Interviewer: The target is the THUMP domain of tRNA sulfurtransferase from Aliivibrio salmonicida: NQVLTAVTHTPGIHHTLEVKQTAFADMHDIYEQCLEMNREIIEGKTFCVRVKRRGTHPFTSIELERYVGGGLNQAVESAKVKLKNPDVTVKFEVENEKLNLVIAR

The starting binder is an antibody Fv: VH: DVKLVESGGGLVKPGGSLKLSCAASGFTFSKYDMSWVRQTPEKRLEWVAIIIVIENETYYSDSVKGRFTISRDNAKNTLYLQMSSLKSEDTAMYYCTRLGDDYVTYPYMAYWGQGTSVTVSS VL: DIQMTQSPASLSASVGETVTITCRASGNILIFLAWYQQKQGKSPQLLVYNANNLADGVPSRFSGSGSGTQYSLKINSLQPEDFGSYYCQHYASLPLTFGGGTKLEIK

This is the structural model for those sequences.
């Protein structure tokens, strides 16, 4: 596992994000890792899942977003999925064989 | 009340074509993913095609890919299934379905129409 | 592709009995499993979604359970209107696939 720093570009402001880079086996494994990272953050809040994919995978971005979003929604009873203007965006990247989970917002 | 009414079924010869329609009412049609599901004479249920609201992306079962086209007309609240190169194994009751009703649309069939019968026979 | 193996294919039971129908997925579907009821001559209707959530208007004698690859539909205290066919269906990925169905008949 690795902690990596990424720079994002927002007009007038530059943000640095920390990510945890891990391996994954399948969508279920990605879901489990996302749950561990985000359970407390989404409790009592609305959220959506956004996935950025690079490379070739046996799943699409929509399939992965639905799998993880549905899993989080079921596992965290107080959280609710909301696609527009959610309280929290659970964002992660899948780059080839690596999963980049956002640690800080 | 959600209402889905299929039409356009009938008897057709192998190799023929048929276009099914599904008139929708009781909900904001343009906001929901839609699907076609068929039931064979042996009572097996088979997913046929799905059209997703996002970018109107379409997906097909392998058994119909390249032969069937799902489409929708949001102005007319109507879902379509254009079928071509029909085979005897396409004989079934065809159901129009509206998929789940949450922000992350899940492709479980929340509402079903009454079905329209398609028979492919010499 | 994920295949659903549903059992039993048919089941006879008396009014008042409790029955259980099972589905096994060939791969992990987390909780993305629905159950449908189809009465004679009618269209299927949603009973359960996300493994254990009852659809609106479904009596509480129905319950769904399971996760991963093993799922069950339980009907407590069967009523005359519960006889018919039942199907499971997964939606964890494409293609969407159904179990082979269970015909529930009055004994």
């Amino acid at each position: 596992n690795q902690v990596l720093t990424a720079v994002t570009h927002t007009p007038g402001i530059h943000h640095t994000l920390e990510v945890k880079q891990t391996a994954f086996a399948d969508m279920h494994d990605i879901y489990e890792q996302c749950l561990e990272m985000n359970r407390e953050i989404i409790e009592g809040k609305t959220f959506c899942v956004r996935v950025k994919r690079r490379g070739t995978h046996p799943f699409t971005s929509i399939e992965l977003e639905r799998y993880v979003g549905g899993g989080l929604n079921q596992a965290v009873e107080s959280a609710k999925v909301k696609l527009k203007n959610p309280d929290v965006t659970v964002k992660f990247e899948v780059e080839n064989e690596k999963l980049n989970l956002v640690i800080a917002r | 009340d959600v209402k889905l009414v299929e039409s356009g079924g009938g008897l057709v010869k192998p190799g023929g074509s048929l276009k099914l329609s599904c008139a929708a009412s009781g909900f904001t049609f343009s906001k929901y993913d839609m699907s076609w599901v068929r039931q064979t004479p042996e009572k097996r249920l088979e997913w046929v095609a799905i059209i997703i609201v996002i970018e109107n992306e379409t997906y097909y079962s392998d058994s119909v890919k390249g032969r069937f086209t799902i489409s929708r007309d949001n102005a007319k609240n109507t879902l379509y299934l254009q079928m071509s190169s029909l085979k005897s194994e396409d004989t079934a009751m065809y159901y129009c379905t509206r998929l789940g009703d949450d922000y992350v649309t899940y492709p479980y069939m929340a509402y079903w129409g009454q079905g329209t019968s398609v028979t492919v026979s010499s | 592709d994920i295949q659903m193996t549903q059992s039993p294919a048919s089941l006879s039971a008396s009014v008042g009995e409790t029955v259980t129908i099972t589905c096994r997925a060939s791969g992990n579907i987390l909780i993305f499993l629905a159950w449908y009821q189809q009465k004679q001559g009618k269209s299927p209707q949603l009973l359960v979604y996300n493994a254990n959530n009852l659809a609106d208007g479904v009596p509480s004698r129905f319950s769904g359970s399971g996760s991963g690859t093993q799922y069950s539909l339980k009907i407590n205290s069967l009523q005359p209107e519960d006889f018919g066919s039942y199907y499971c269906q997964h939606y964890a990925s494409l293609p969407l696939t159904f179990g082979g169905g269970t015909k529930l008949e009055i004994k």

Where do they meet?

Designer: On a mostly helical patch. I mark antibody residues HC or LC for heavy or light chain, numbered sequentially along each; unmarked residues are the target's. HC D33 forms a salt bridge with R66, CDR-H3 lies over R66, G70, V81 and L83, and the light chain gathers around Y67. Every structure, gain and loss here is a computed estimate, not a measurement.

Interviewer: Each round builds on the best design so far, the reference. HC V104 rests on R66 and V81, while HC Y106 contacts R66 and G70, hydrogen bonding to the latter's backbone. Suppose someone swaps in HC V104S and HC Y106F. Is that an upgrade?

Designer: Yes, a predicted upgrade, and both mutations carry forward. HC S104 meets G69 and makes a backbone-to-backbone hydrogen bond with G70, while HC F106 lies against E63 and R66. The smaller side chains may let the loop settle differently, though neither earns separate credit.

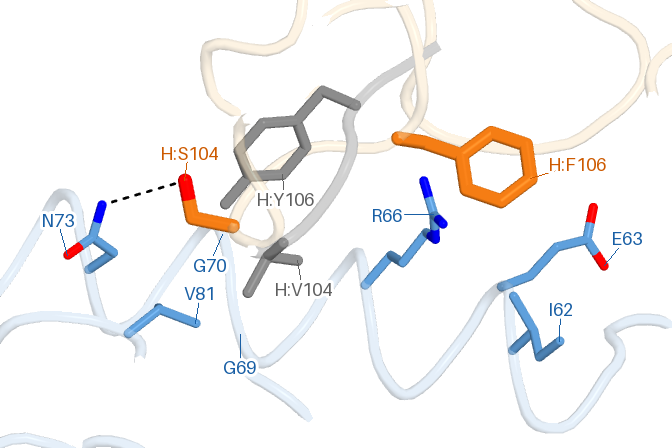
HC V104S and HC Y106F, with old side chains gray, new ones orange, and target residues including E63, R66 and G70 blue. In every panel, a dashed line is a polar contact in that particular model; the description keeps to bonds found in a majority of the models.

Interviewer: HC T105 now only grazes R66 and G70. Does HC T105G reduce binding?

Designer: No, it increases predicted binding and joins the reference. HC G105 hydrogen bonds to R66 through its backbone, although HC S104 loses its bond to G70. Glycine probably allows a backbone shape that branched threonine resists.

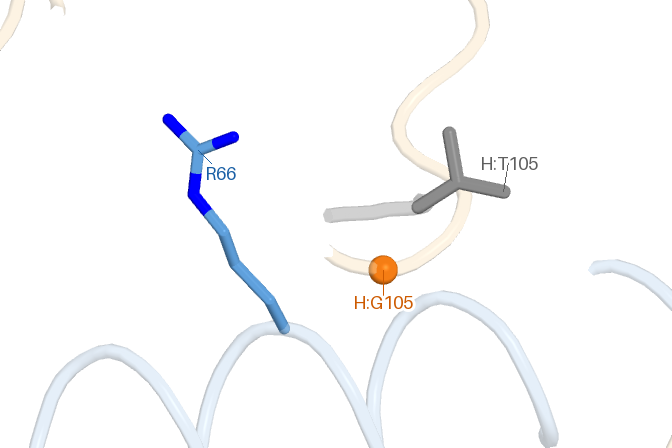
HC T105G beside target R66.

Interviewer: LC F32 sits against Y67 and G70. Good or bad for binding: LC F32N?

Designer: Very bad, by prediction, so the reference stands. No reliable pose emerges, leaving new contacts unknown. In this version of the interface, the ring may help anchor CDR-L1.

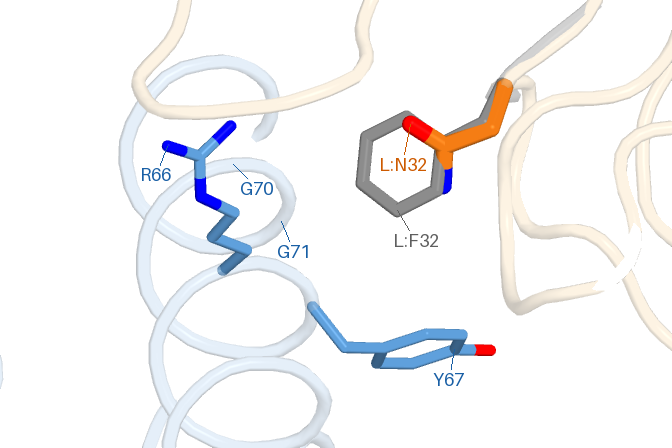
LC F32N overlaid on the reference pose, near target Y67 and G70.

Interviewer: HC F106 touches I62, E63 and R66, and LC L30 touches Y31 and Y67. Are HC F106E and LC L30D harmful or helpful to the complex?

Designer: Very harmful in the prediction, and both are dropped. The antibody cannot be placed with confidence. Both mutations put a charge where a hydrophobic group fits, and the glutamate might also repel E63.

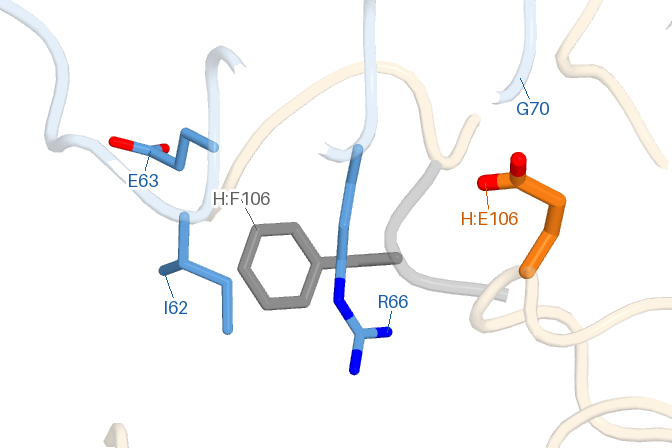
HC F106E overlaid on the reference pose, near target I62, E63 and R66.

Interviewer: LC N50, in CDR-L2, has no stable contact. Would swapping in LC N50R be an upgrade?

Designer: No, a predicted downgrade, so asparagine stays. The arginine just brushes Q74, while HC Y103 gains contact with R66 and LC L94 with E63. Those contacts don't explain the loss.

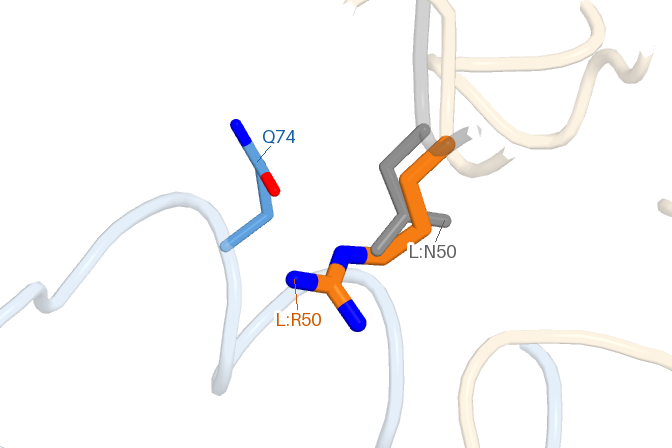
LC N50R beside target Q74.

Interviewer: HC D33 in CDR-H1 pairs with R66, and HC I54 in CDR-H2 leans on L83. Do HC D33E and HC I54E reduce binding?

Designer: No, predicted binding rises greatly, and both enter the reference. Each glutamate forms a salt bridge with R66, and HC E54 still reaches L83. HC I52 gains contact with I62, and HC Y103 replaces HC F106 against R66. A second carboxylate around the positive arginine likely outweighs the repulsion between HC E54 and nearby E65, but the mutations aren't tested separately.

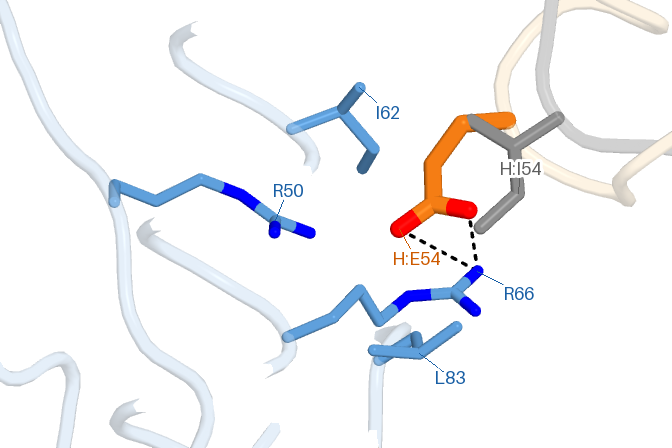
HC I54E among target R50, I62, R66 and L83.

Interviewer: Besides those HC E54 contacts, HC Y59 touches I62; HC Y103 touches R66, V81 and L83; and HC F106 touches I62 and E63. Good or bad: HC E54L, HC Y59I, HC Y103W and HC F106Y?

Designer: Bad for modelled binding, by a wide margin, and none is kept. HC L54 and HC I59 make no lasting contact. The tryptophan adds G69, and HC Y106 meets E63 and R66. Losing a salt bridge is one plausible cause among four simultaneous changes.

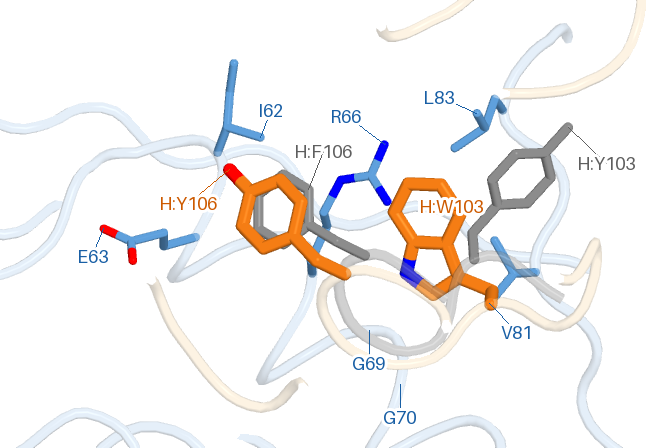
HC Y103W and HC F106Y with target E63, R66, V81 and L83.

Interviewer: HC L99 has no steady partner, LC I29 grazes Y67, LC I31 rests on Q74, and LC F32 still meets Y67 and G70. Are HC L99N, LC I29V, LC I31K and LC F32N together harmful or helpful?

Designer: Helpful, as computed, and all four carry forward. HC N99 and LC V29 make no steady contact, LC K31 keeps Q74, and LC N32 keeps only G70. HC S104 gains hydrogen bonds to N73 and the G70 backbone, while HC Y103 loses R66 and V81, and HC G105 loses a backbone-to-backbone bond with R66. The new polar contacts may compensate. Since LC F32N fares so poorly alone in an earlier reference, its effect seems to depend on its surroundings.

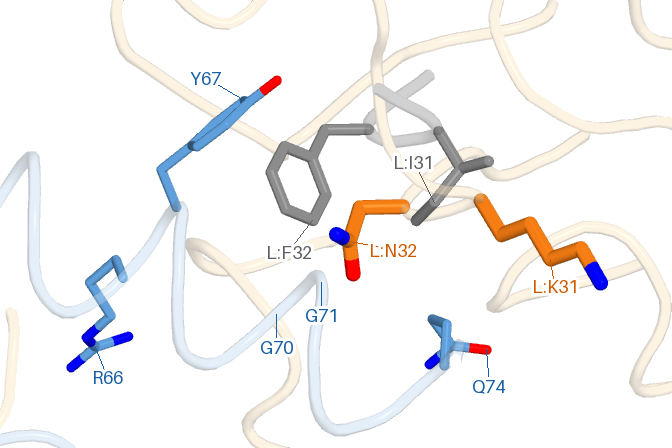
LC F32N and LC I31K near target Y67, G70 and Q74.

Interviewer: LC K31 lies against Q74, and LC A92 in CDR-L3 against Y67. Suppose someone swaps in LC K31Y and LC A92N. An upgrade?

Designer: No, a steep predicted downgrade, and neither stays. There is no trustworthy pose to read. Asparagine may crowd Y67 where alanine fits, or the rigid tyrosine may sit poorly by Q74.

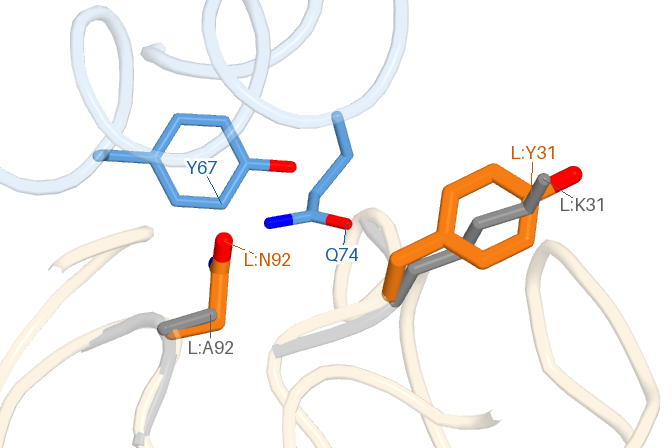
LC K31Y and LC A92N overlaid on the reference pose, with target Y67 and Q74.

Interviewer: HC Y59 skims T60 and I62, HC Y103 touches L83, and LC K31 touches Q74. HC S104 hydrogen bonds to G70, N73 and Q74. Do HC Y59N, HC Y103W, HC S104K and LC K31D reduce binding?

Designer: Yes, predicted binding falls sharply, so the reference holds. The tryptophan adds R66 and a backbone hydrogen bond to N73, and LC D31 keeps Q74. But HC N59 has no steady contact, HC K104 merely brushes G70, HC F106 loses I62, and LC N32 loses G70. Removing the serine's hydrogen bonds probably contributes.

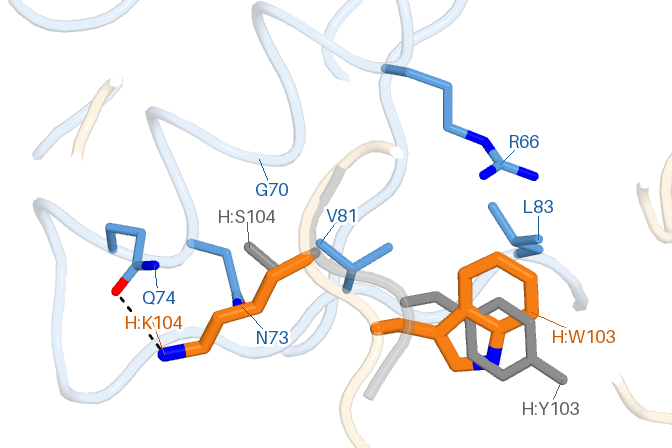
HC S104K and HC Y103W with target R66, G70, N73 and L83.

Interviewer: HC S104 has those same bonds, and the HC G105 backbone bonds to R66. Good or bad: HC S104G with HC G105I?

Designer: Bad, the prediction says, and both are discarded. Isoleucine keeps the backbone bond and nestles among R66, G69, V81 and L83, and HC D102 gains a salt bridge with K82. Yet HC G104 hardly reaches R66 and L83, and HC F106 loses I62, E63 and R66. The added bulk may rearrange the loop at its neighbours' expense.

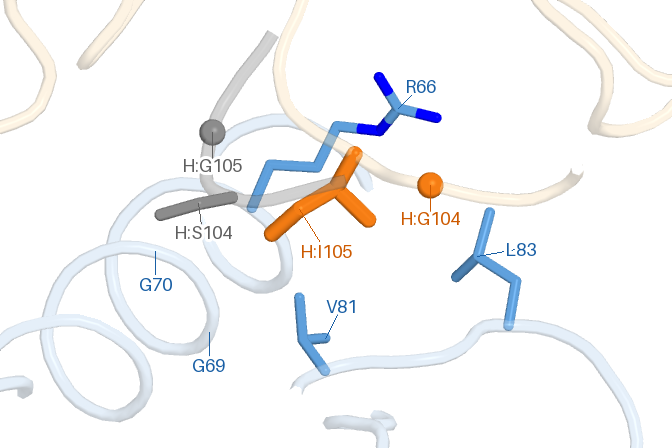
HC G105I and HC S104G with target R66, G69, V81 and L83.

Interviewer: HC Y103 rests on L83, and HC F106 on I62, E63 and R66. Are HC Y103R and HC F106Y harmful or helpful?

Designer: Strongly harmful in the model, so neither is kept. Arginine only skims V81, and HC Y106 shifts to R66, G69, G70 and V81. LC N32 gains a hydrogen bond to Q74, but HC S104 loses its bonds to G70 and Q74. Arginine may suit hydrophobic L83 poorly, and the added hydroxyl may redirect the ring at HC 106.

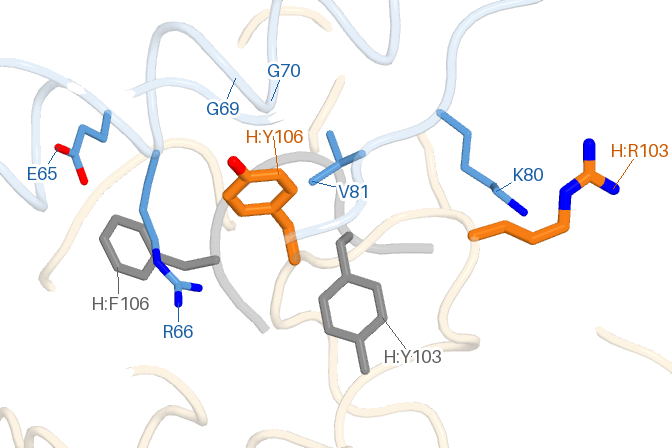
HC F106Y and HC Y103R with target R66, G69, G70 and V81.

Interviewer: Again HC Y103 touches L83, and HC S104 bonds to G70, N73 and Q74. Would swapping in HC Y103H and HC S104K be an upgrade?

Designer: No, a large predicted downgrade, and the reference is unchanged. Histidine finds no stable partner, and lysine bonds to G70 only through its backbone. LC K31 and LC N32 gain hydrogen bonds to Q74, but HC F106 loses I62 and LC N32 loses G70. The smaller ring probably misses L83, while long lysine cannot mimic serine's short hydroxyl.

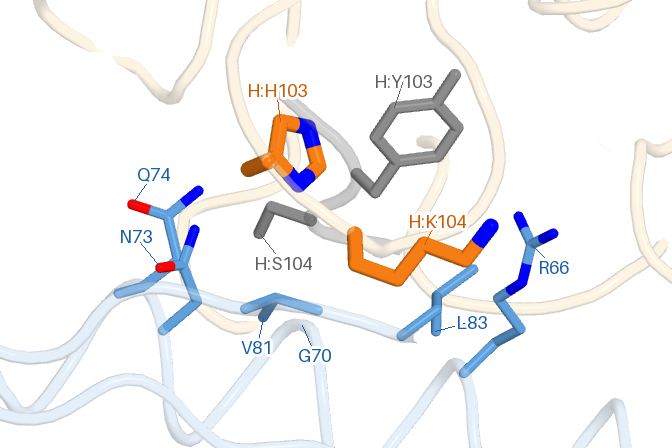
HC S104K and HC Y103H with target G70, N73, Q74 and L83.

Interviewer: LC N28 lies against H28, and its backbone hydrogen bonds to Y67. Does LC N28G reduce binding?

Designer: Yes, it reduces predicted binding, so asparagine remains. Glycine retains only a glancing contact with Y67. Removing the side chain loses H28 and may loosen CDR-L1.

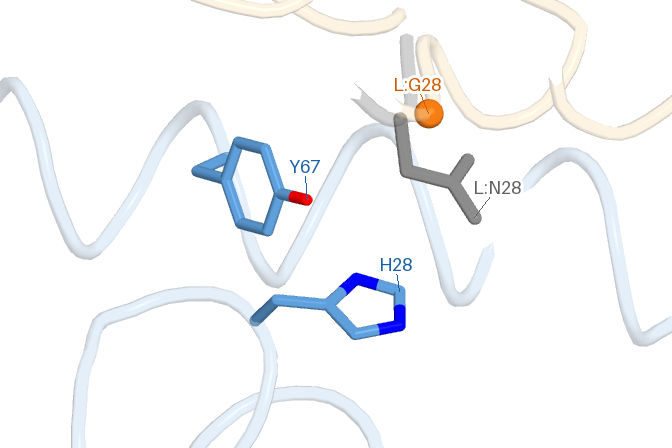
LC N28G beside target H28 and Y67.

Interviewer: HC S104 still bonds to G70, N73 and Q74, and HC F106 covers I62, E63 and R66. Good or bad: HC S104A with HC F106R?

Designer: Very bad for expected binding, and both are dropped. The pose is too uncertain to assign contacts. Alanine lacks the bonding hydroxyl, and arginine could repel R66, so either might be responsible.

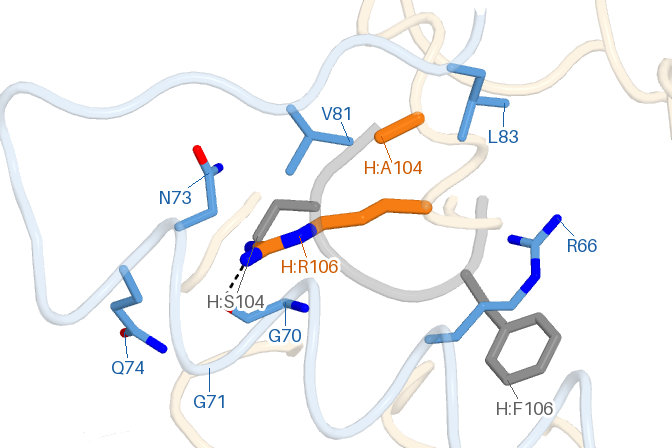
HC F106R and HC S104A with target R66, G70, N73 and Q74.

Interviewer: Which design comes out best overall?

Designer: The reference from round eight, predicted to bind far better than the start, with a confidently modelled interface. It carries HC D33E, HC I54E, HC L99N, HC V104S, HC T105G, HC Y106F, LC I29V, LC I31K and LC F32N: VH: DVKLVESGGGLVKPGGSLKLSCAASGFTFSKYEMSWVRQTPEKRLEWVAIIIVEENETYYSDSVKGRFTISRDNAKNTLYLQMSSLKSEDTAMYYCTRNGDDYSGFPYMAYWGQGTSVTVSS VL: DIQMTQSPASLSASVGETVTITCRASGNVLKNLAWYQQKQGKSPQLLVYNANNLADGVPSRFSGSGSGTQYSLKINSLQPEDFGSYYCQHYASLPLTFGGGTKLEIK

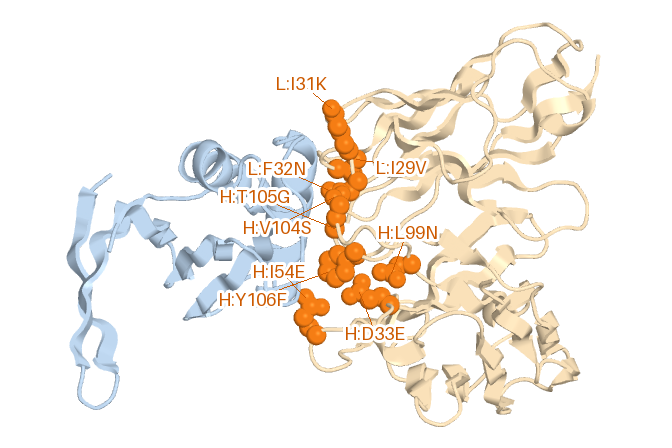
The final complex, with the target pale blue, the binder pale orange, and side chains that differ from the start as orange spheres.

Interviewer: What does this target want from a binder?

Designer: The predictions favor glutamates at HC 33 and HC 54 around R66, with glycine at HC 105 offering it a backbone hydrogen bond. Elsewhere in CDR-H3 they favor tyrosine at HC 103 against L83, serine at HC 104 bonding to G70, N73 and Q74, and phenylalanine at HC 106 over I62, E63 and R66. HC D102 adds a salt bridge with K80. On the light chain, they favor keeping LC N28 against H28, and nonpolar LC L30 and LC A92 against Y67.

They disfavor LC N50R, and designs that put charges at the hydrophobic contacts or replace HC Y103 or HC S104. Most of these preferences come from grouped mutations, so they apply most safely to the combinations in which they appear.